# A nanobody against a Caudoviricetes tail assembly chaperone

The target was a tail assembly chaperone from Caudoviricetes: MATAPKANATRAKWAEFFAEEYPDVDTDDMGRPDMVSVHKLRTSGSPADSETTGSAGSNGGEIDYRPPTLDDVPEDLRFSTDTGEDREVERMAFAMDGTPFWLYRPSDAALTLYTNQLLSDNPQQRTNAMVMLVQQAVDASGLMYLQERVTDRANNFDDGLYGRVVAAVLNRWGDDTAASKFAQAEKVEAMNRKQRRAAAKAKK

The starting nanobody, numbered sequentially along its chain, was: QLQLVESGGGLVQAGGSMRLSCAASGSDDVHIMGWHRQAPGKQRELVAAILDKFTKYDDSVKGRFTISRDNTKNTVYLQMNSLKVEDTAVYYCARFVLGPSGKEYWGQGTQVTVSS

In silico complex, binder last:
């Protein structure tokens, strides 16, 4: 009996495991998440209780689960995330405690999503947006260093470092985001209607 | 120690204008600056917030209030126009440091009273 791969192992490793342990399963149209899920289903049921049962009361128990294949997907539900345009990934160096790391330009979607959340009146949303921007921009070794520093009980560091990283990212790459356009529209809306019209024609 | 010092409050007639200022001393950390207000018997509420060029306003003040910032003076302003009696409150300057601890700093508040 082969030892199952780790959940984050490659598709190829999972396919090799399936060929050995589940030769009845065709993996040609399955991705890694599909194979992990099928394995979990095969191992969560007792081998003595395997095979189809009509019993109610199990999670999802009225249907025999299998992962969907692309043939199951109607044409009008086949969405693409490929915009047809690749970008060169921009980066800039920064340093923490004398050690250099990379900041990578976040995707336009990430910049828009998280910049919009930074100004939420919900403190949890502001903190989550800040953390997500840092995680998107800072390289893997920089993130590891930050986690080590944040959790160091004996040697606290400047809590505002996350804000400085976010500011660097927004200053360099934050122009023309939906959040920037939203903030400008709110600024115009924030003038009263009489003053907004006066401001559009005359100096304030 | 970081200190936030509000100024500019007072008494004003309805329909009038007033400008609040908040000067910060100490750290130059990146942060959200904002104005909150608390009317008697009510909970403190956000009025306006600013981070760099990005701003947000409570719906009740949109079109009447403008938040702005002078980074060279480390000062944030709230321009309040077309004031209404319901704008009467203690106005607090706030600074929310962007970090895992989410540190918040508050000023002592300045009274704004709008008379009819």
């Amino acid at each position: 009996m082969a030892t199952a791969p780790k959940a984050n192992a490659t598709r190829a490793k999972w396919a090799e495991f399936f060929a050995e342990e589940y030769p009845d399963v065709d993996t040609d149209d399955m991705g890694r998440p599909d194979m992990v899920s099928v394995h979990k289903l095969r191992t969560s049921g007792s081998p003595a209780d395997s095979e189809t049962t009509g019993s109610a009361g199990s999670n999802g128990g009225e249907i025999d689960y299998r992962p969907p294949t692309l043939d199951d997907v109607p044409e009008d539900l086949r969405f693409s995330t490929d915009t047809g345009e690749d970008r060169e990934v921009e980066r800039m160096a920064f340093a923490m405690d004398g050690t250099p790391f990379w900041l990578y330009r976040p995707s336009d979607a990430a910049l828009t999503l998280y910049t919009n959340q930074l100004l939420s009146d919900n403190p949890q949303q502001r903190t989550n947006a800040m953390v997500m921007l840092v995680q998107q921009a800072v390289d893997a070794s920089g993130l590891m260093y930050l986690q080590e520093r944040v959790t160091d009980r004996a040697n606290n560091f400047d809590d505002g470092l996350y804000g400085r990283v976010v500011a660097a990212v927004l200053n360099r790459w934050g122009d023309d985001t939906a959040a920037s356009k939203f903030a400008q529209a709110e600024k115009v809306e924030a003038m009263n209607r009489k003053q907004r019209r006066a401001a559009a024609k005359a100096k304030k | 120690q970081l200190q936030l010092v509000e100024s500019g409050g007072g008494l004003v007639q309805a329909g009038g204008s007033m400008r609040l200022s908040c000067a910060a001393s100490g750290s130059d950390d990146v942060h959200i600056m904002g104005w909150h207000r608390q009317a008697p018997g009510k909970q403190r509420e956000l009025v306006a917030a600013i981070l760099d060029k990005f701003t947000k306003y409570d719906d009740s003040v949109k079109g009447r209030f403008t938040i702005s910032r002078d980074n060279t003076k480390n000062t944030v302003y709230l321009q309040m126009n077309s004031l209404k009696v319901e704008d009467t409150a203690v106005y607090y300057c706030a600074r929310f440091v962007l970090g895992p601890s989410g540190k918040e700093y508050w000023g002592q508040g300045t009274q704004v009273t709008v008379s009819s």

All structures and binding changes described here were computed, not measured.

## CDR2, CDR3 and the target helices

The first variant, Phe54 to Met with Gly99 to Leu, was predicted to bind more weakly than the starting design. In the binder's CDR2, Phe54 had rested against target Thr115 and Leu170, while Gly99 in CDR3 had only grazed target Met130, Asp159 and Tyr162. The variant could not be placed reliably on the target, so neither the lost ring nor the added bulk could be singled out.

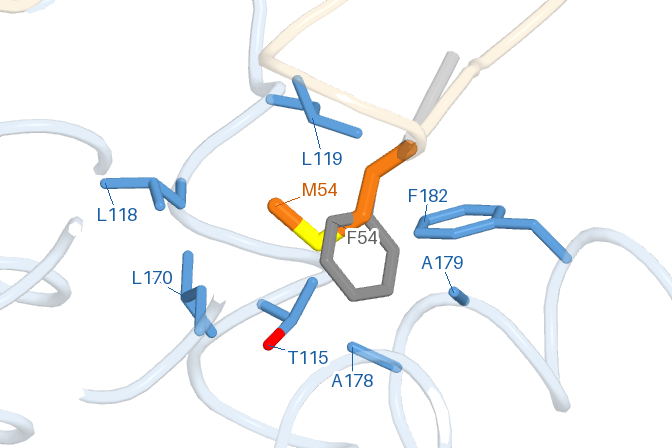
Phe54 to Met near target Thr115 and Leu170, with the old side chain gray, the new one orange and target residues blue. Here and below, any dashes link polar atoms that lie close in one sampled model; the description keeps to bonds found in a majority of the models.

Ile50 to Leu with Phe96 to Val looked like a wash in the prediction, and the starting design remained the current lead. Either side chain at CDR2 position 50 merely brushed target Leu119. In CDR3, valine lay against target Arg126 as phenylalanine had, suggesting that this contact did not require an aromatic ring.

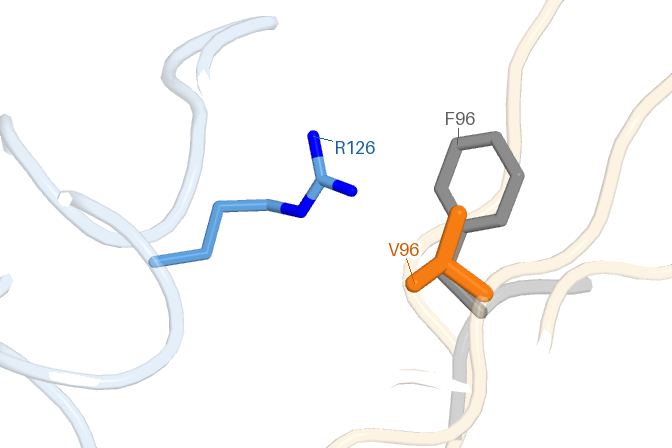
Phe96 to Val beside target Arg126.

Phe54 to Val with Leu98 to Pro seemed to hurt predicted binding badly. Leu98 in CDR3 had touched target Met130 and Gly163, forming a backbone-to-backbone hydrogen bond with the latter. Proline lacks an amide hydrogen and restricts the backbone, so it may have disrupted that pairing, while valine offered less reach toward target Thr115 and Leu170. No dependable structure emerged to test either idea.

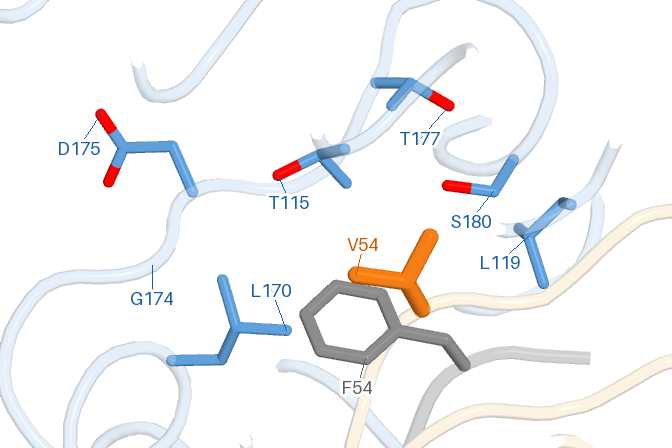
Phe54 to Val near target Thr115, Leu119 and Leu170.

## Around target Arg126 and Leu118

After Ile32 to Glu and Phe96 to Tyr, the modelled interface was plausibly far less stable. Ile32 in CDR1 and Phe96 had both leaned on target Arg126. Although glutamate can pair with arginine, the variant had no well-defined binding position. Burying a new charge or hydroxyl may have cost more than any pairing returned.

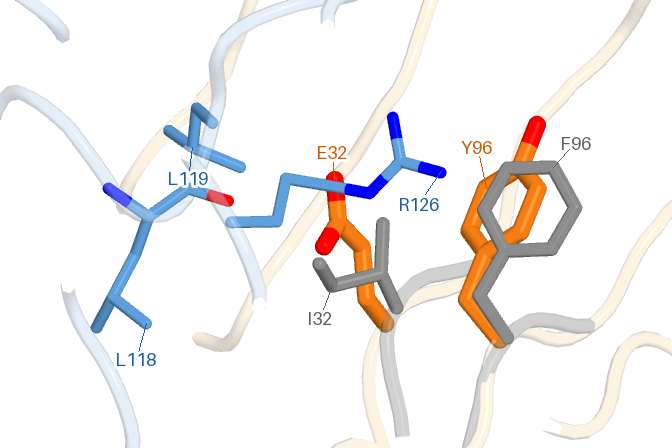
Ile32 to Glu and Phe96 to Tyr, overlaid on the earlier pose near target Leu119 and Arg126.

Leu51 to Arg with Thr55 to Ile, both in CDR2, greatly weakened the predicted interaction. Leu51 had made a hydrophobic contact with target Leu118, whereas Thr55 had scarcely reached target Leu119 and Glu186. A charge facing leucine was a plausible liability, but the variant's placement was uncertain and the swaps were not separated.

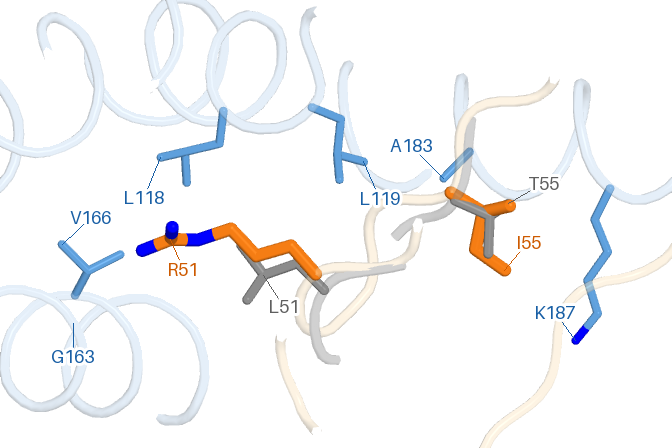
Leu51 to Arg and Thr55 to Ile, overlaid on the earlier pose near target Leu118 and Leu119.

## CDR1 and the helix bearing target Ala167

The computed effect of Val30 to Gln with Lys53 to Arg was roughly neutral, and neither swap was kept. Val30 in CDR1 had covered target Gly163, Arg164 and Ala167. Glutamine retained only Ala167, and binder Ile32 lost target Arg126. In CDR2, Arg53 replaced lysine's glancing contacts with a salt bridge to target Asp175 and a hydrogen bond to the backbone of target Leu170. These polar gains may have offset the lost packing.

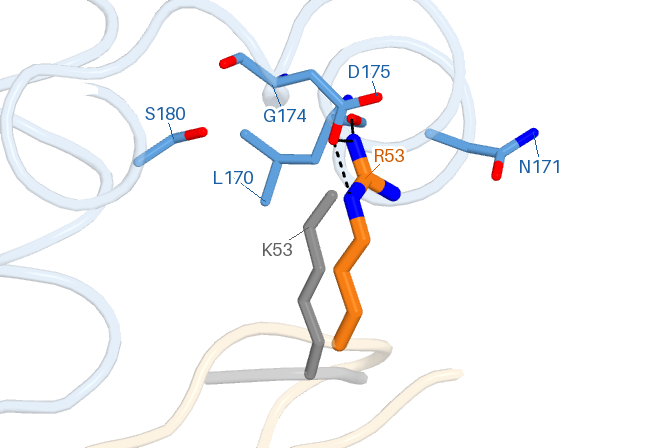
Lys53 to Arg near target Leu170 and Asp175.

The variant combining Val30 to Tyr and Ile32 to Val was predicted to bind more strongly and became the current lead. Tyr30 lay across target Gly163, Val166 and Ala167, exchanging the Arg164 contact for Val166. Glycine and alanine leave a helix surface open, which may have suited a broad ring. Position 32 moved its contact from target Arg126 to Leu119, a hydrophobic match that could also have contributed, while binder Leu98 lost its packing against target Gly163.

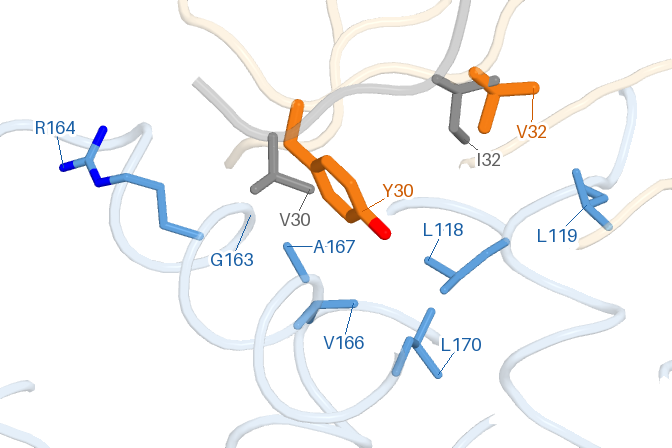
Val30 to Tyr and Ile32 to Val with target Leu119, Gly163, Val166 and Ala167.

Tyr30 to Ile with Glu104 to Phe looked like a large step backward in the prediction. The pair removed both the ring on the target helix and the charge with which Glu104, in CDR3, had formed a salt bridge to target Arg126. No trustworthy arrangement was found. Since the similar valine had been tolerated at position 30, the lost salt bridge was the likelier cause, though unproven.

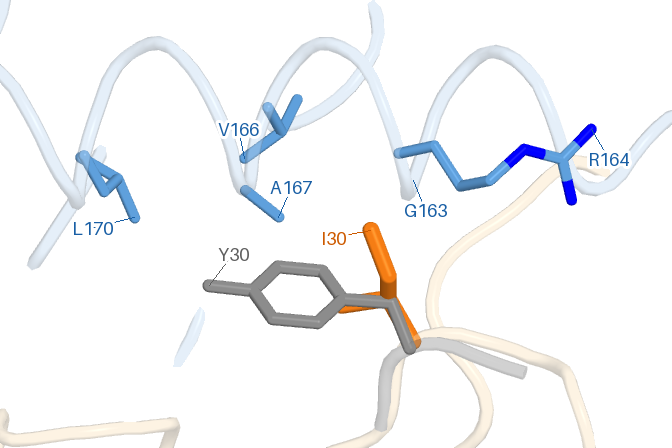
Tyr30 to Ile, overlaid on the earlier pose near target Gly163, Val166 and Ala167.

Tyr30 to Trp with Phe54 to Ser appeared to damage computed binding severely. In the current lead, Phe54 had contacted target Thr115, Leu170, Gly174 and Ser180. Serine could have covered little of that surface, and tryptophan may have been too large for tyrosine's place by target Gly163. Without a reliable complex, both explanations remained open.

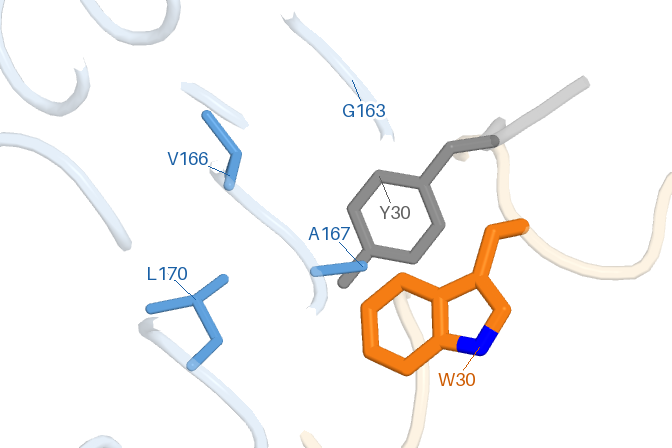
Tyr30 to Trp, overlaid on the earlier pose near target Gly163, Val166 and Ala167.

## Target Leu119 and Arg126

With Lys56 to Pro and Phe96 to Lys, the interface was expected to be much less stable. Lys56 in CDR2 had rested on target Leu119, and Phe96 on target Arg126. Proline may have distorted CDR2, and lysine at position 96 would have brought like charges together. The model did not settle on a binding geometry that could show either effect.

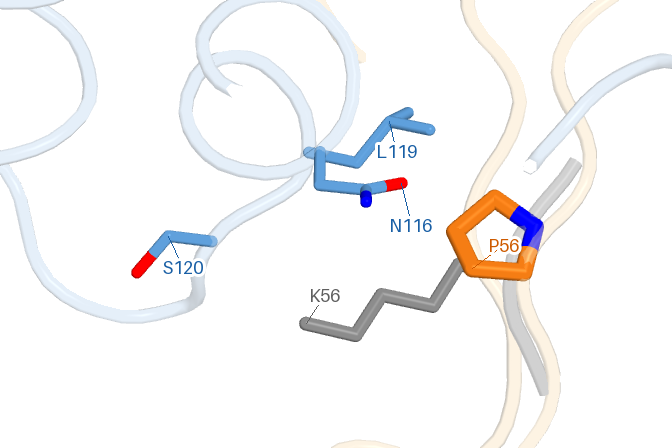
Lys56 to Pro, overlaid on the earlier pose near target Asn116, Leu119 and Ser120.

## CDR3 and the patch around target Asp159

Phe54 to Gln with Pro100 to Leu strengthened the predicted interaction, and this variant became the current lead. Pro100 in CDR3 had touched target Asp159 and Tyr162. Leucine reached a hydrophobic cluster of target Met130, Val150, Phe157 and Tyr162, and its backbone formed a hydrogen bond to Asp159. Gln54 made only faint contacts, and binder Lys53 lost a salt bridge to target Asp175 present in the previous lead. The gains at position 100 therefore probably outweighed losses in CDR2.

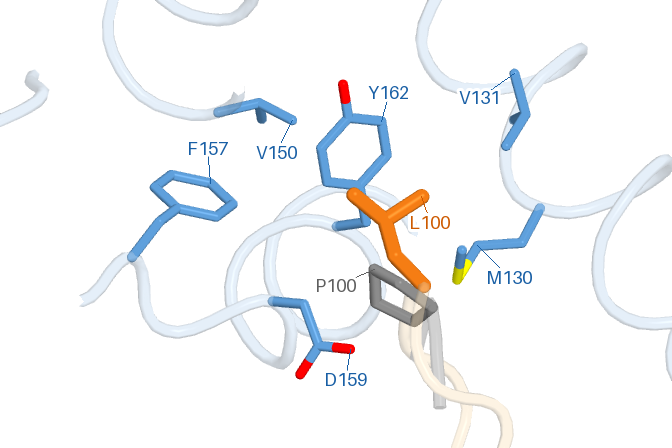
Pro100 to Leu among target Met130, Val150, Phe157, Asp159 and Tyr162.

The effect of Thr55 to Ile with Gly99 to Phe on modelled binding was detrimental. Position 55 still only skimmed target Leu119. Phe99 settled against target Asp159 and Gly160, binder Lys53 regained its salt bridge, and Gln54 formed a hydrogen bond to the backbone of target Gly174. However, Leu100 lost target Val150, suggesting that the ring had disturbed a more valuable neighboring contact.

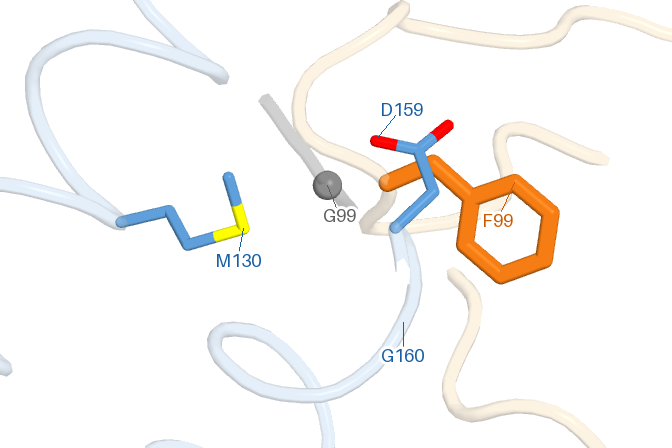
Gly99 to Phe near target Met130, Asp159 and Gly160.

A variant with Gly99 to Asn and Ser101 to Tyr was predicted to bind about as strongly as the current lead and was not retained. Both new CDR3 side chains pressed against target Asp159, and the binder shifted. Position 101 kept its backbone hydrogen bond to that aspartate but lost the one from serine's hydroxyl, apparently an even trade for the added packing.

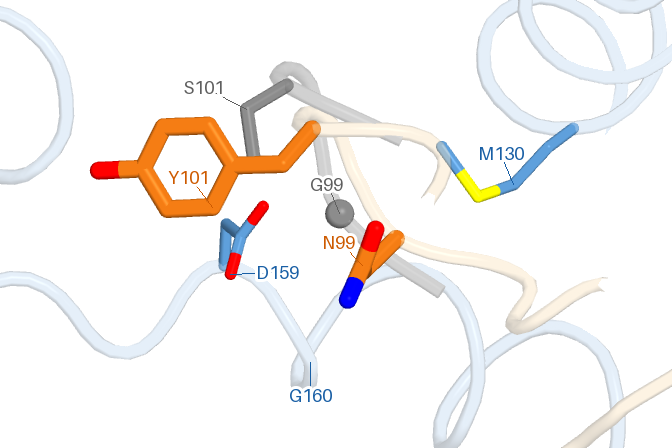
Gly99 to Asn and Ser101 to Tyr near target Asp159 and Gly160.

Gln54 to Met with Gly99 to Ser looked like an improvement in the prediction and gave the new current lead. Met54 restored packing against target Thr115, Ser99 met target Asp159 with little added bulk, and binder Val32 renewed a contact with target Leu119 that had lapsed. Neither swap could take sole credit. Methionine's acceptance here did suggest that Leu99 had been the first variant's problem, although the surrounding sequence differed.

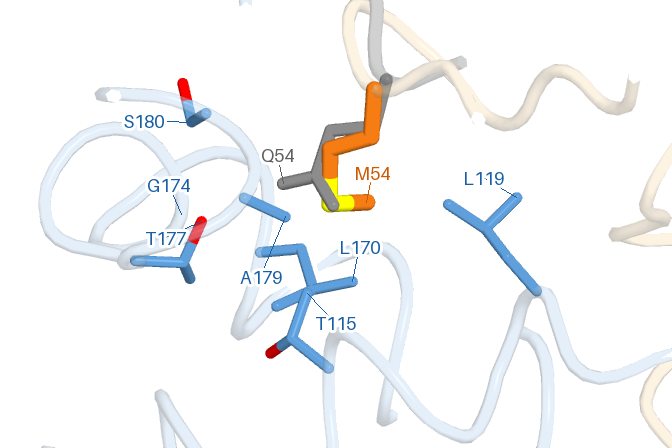
Gln54 to Met near target Thr115, Leu119 and Leu170.

## CDR1 and CDR3 along one target helix

Tyr30 to Val with Leu100 to Pro, restoring two starting residues, seemed to reduce predicted binding. Val30 touched target Arg164 again in place of Val166. Pro100 contacted target Met130, Asp159 and Tyr162, but lacked leucine's reach to Val150 and its backbone hydrogen bond with Asp159. This supported the earlier readings of both positions without separating them.

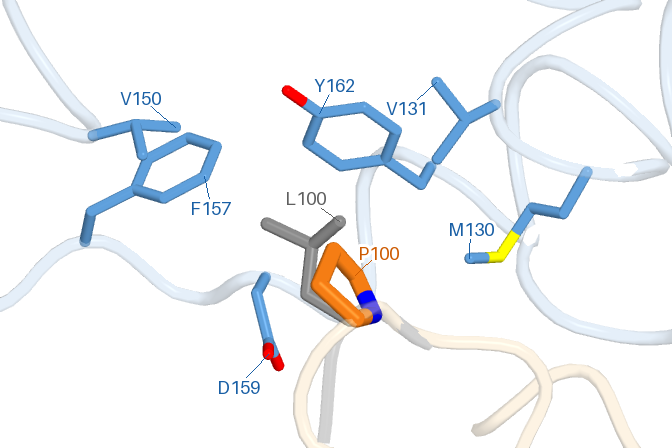
Leu100 to Pro among target Met130, Val150, Asp159 and Tyr162.

After Tyr30 to Asn and Ser99 to Asn, the computed interface was plausibly less stable. Asn30 kept target Gly163 but gave up Val166 and Ala167, while Asn99 still met target Asp159. Elsewhere, binder Leu98 lost target Leu118, Leu100 lost target Val150, and Ser101 lost a hydrogen bond to target Asp159. Asn99 had appeared in a neutral variant, so the missing ring was the stronger suspect.

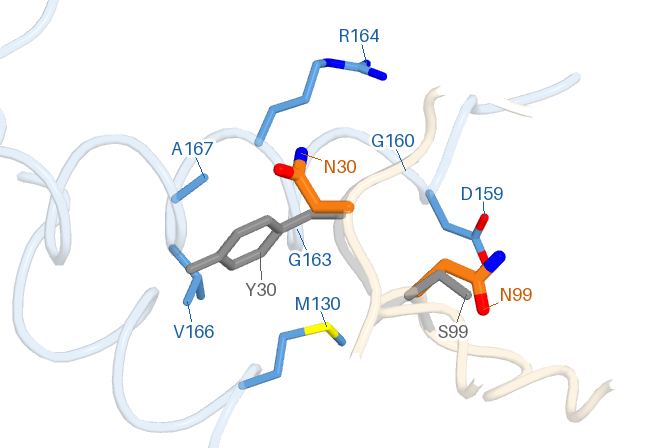
Tyr30 to Asn and Ser99 to Asn with target Asp159, Gly163, Val166 and Ala167.

## The interface as a whole

The best design carried Val30 to Tyr, Ile32 to Val, Phe54 to Met, Gly99 to Ser and Pro100 to Leu. It was predicted to bind far better than the starting nanobody, through a confidently modelled interface.

Its sequence was: QLQLVESGGGLVQAGGSMRLSCAASGSDDYHVMGWHRQAPGKQRELVAAILDKMTKYDDSVKGRFTISRDNTKNTVYLQMNSLKVEDTAVYYCARFVLSLSGKEYWGQGTQVTVSS

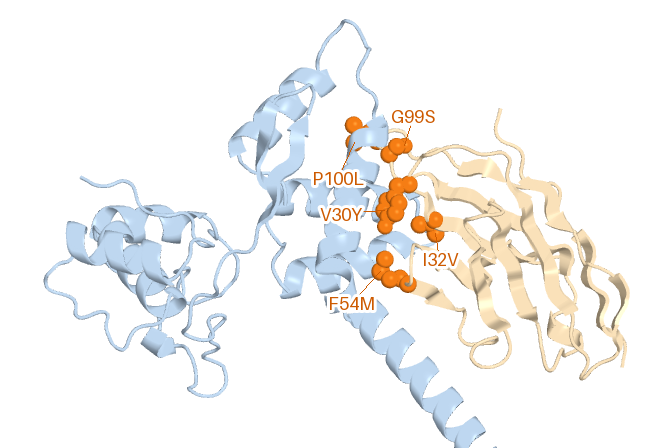
The final complex, with the target pale blue, the binder pale orange and side chains that differ from the start as orange spheres.

The predictions favored tyrosine at binder position 30, across target Gly163, Val166 and Ala167, and leucine at 100, reaching target Val150 and Tyr162. Beside target Asp159 they favored a small serine at 99 and hydrogen bonds from positions 100 and 101. The binder's nonpolar Val32, Leu51, Met54 and Leu98, together with Lys56, covered target Thr115, Leu118 and Leu119, and Leu98 also paired its backbone with target Gly163. Target Arg126 was matched by a nonpolar residue at 96 and the charge of Glu104, while framework His36 and Leu46 engaged target Asp121.

The predictions disfavored variants with proline at 56, 98 or 100, charges at 32, 51 or 96, large hydrophobic residues at 99, or phenylalanine in place of Glu104. Because every swap was made with a partner, each of these preferences remained an inference.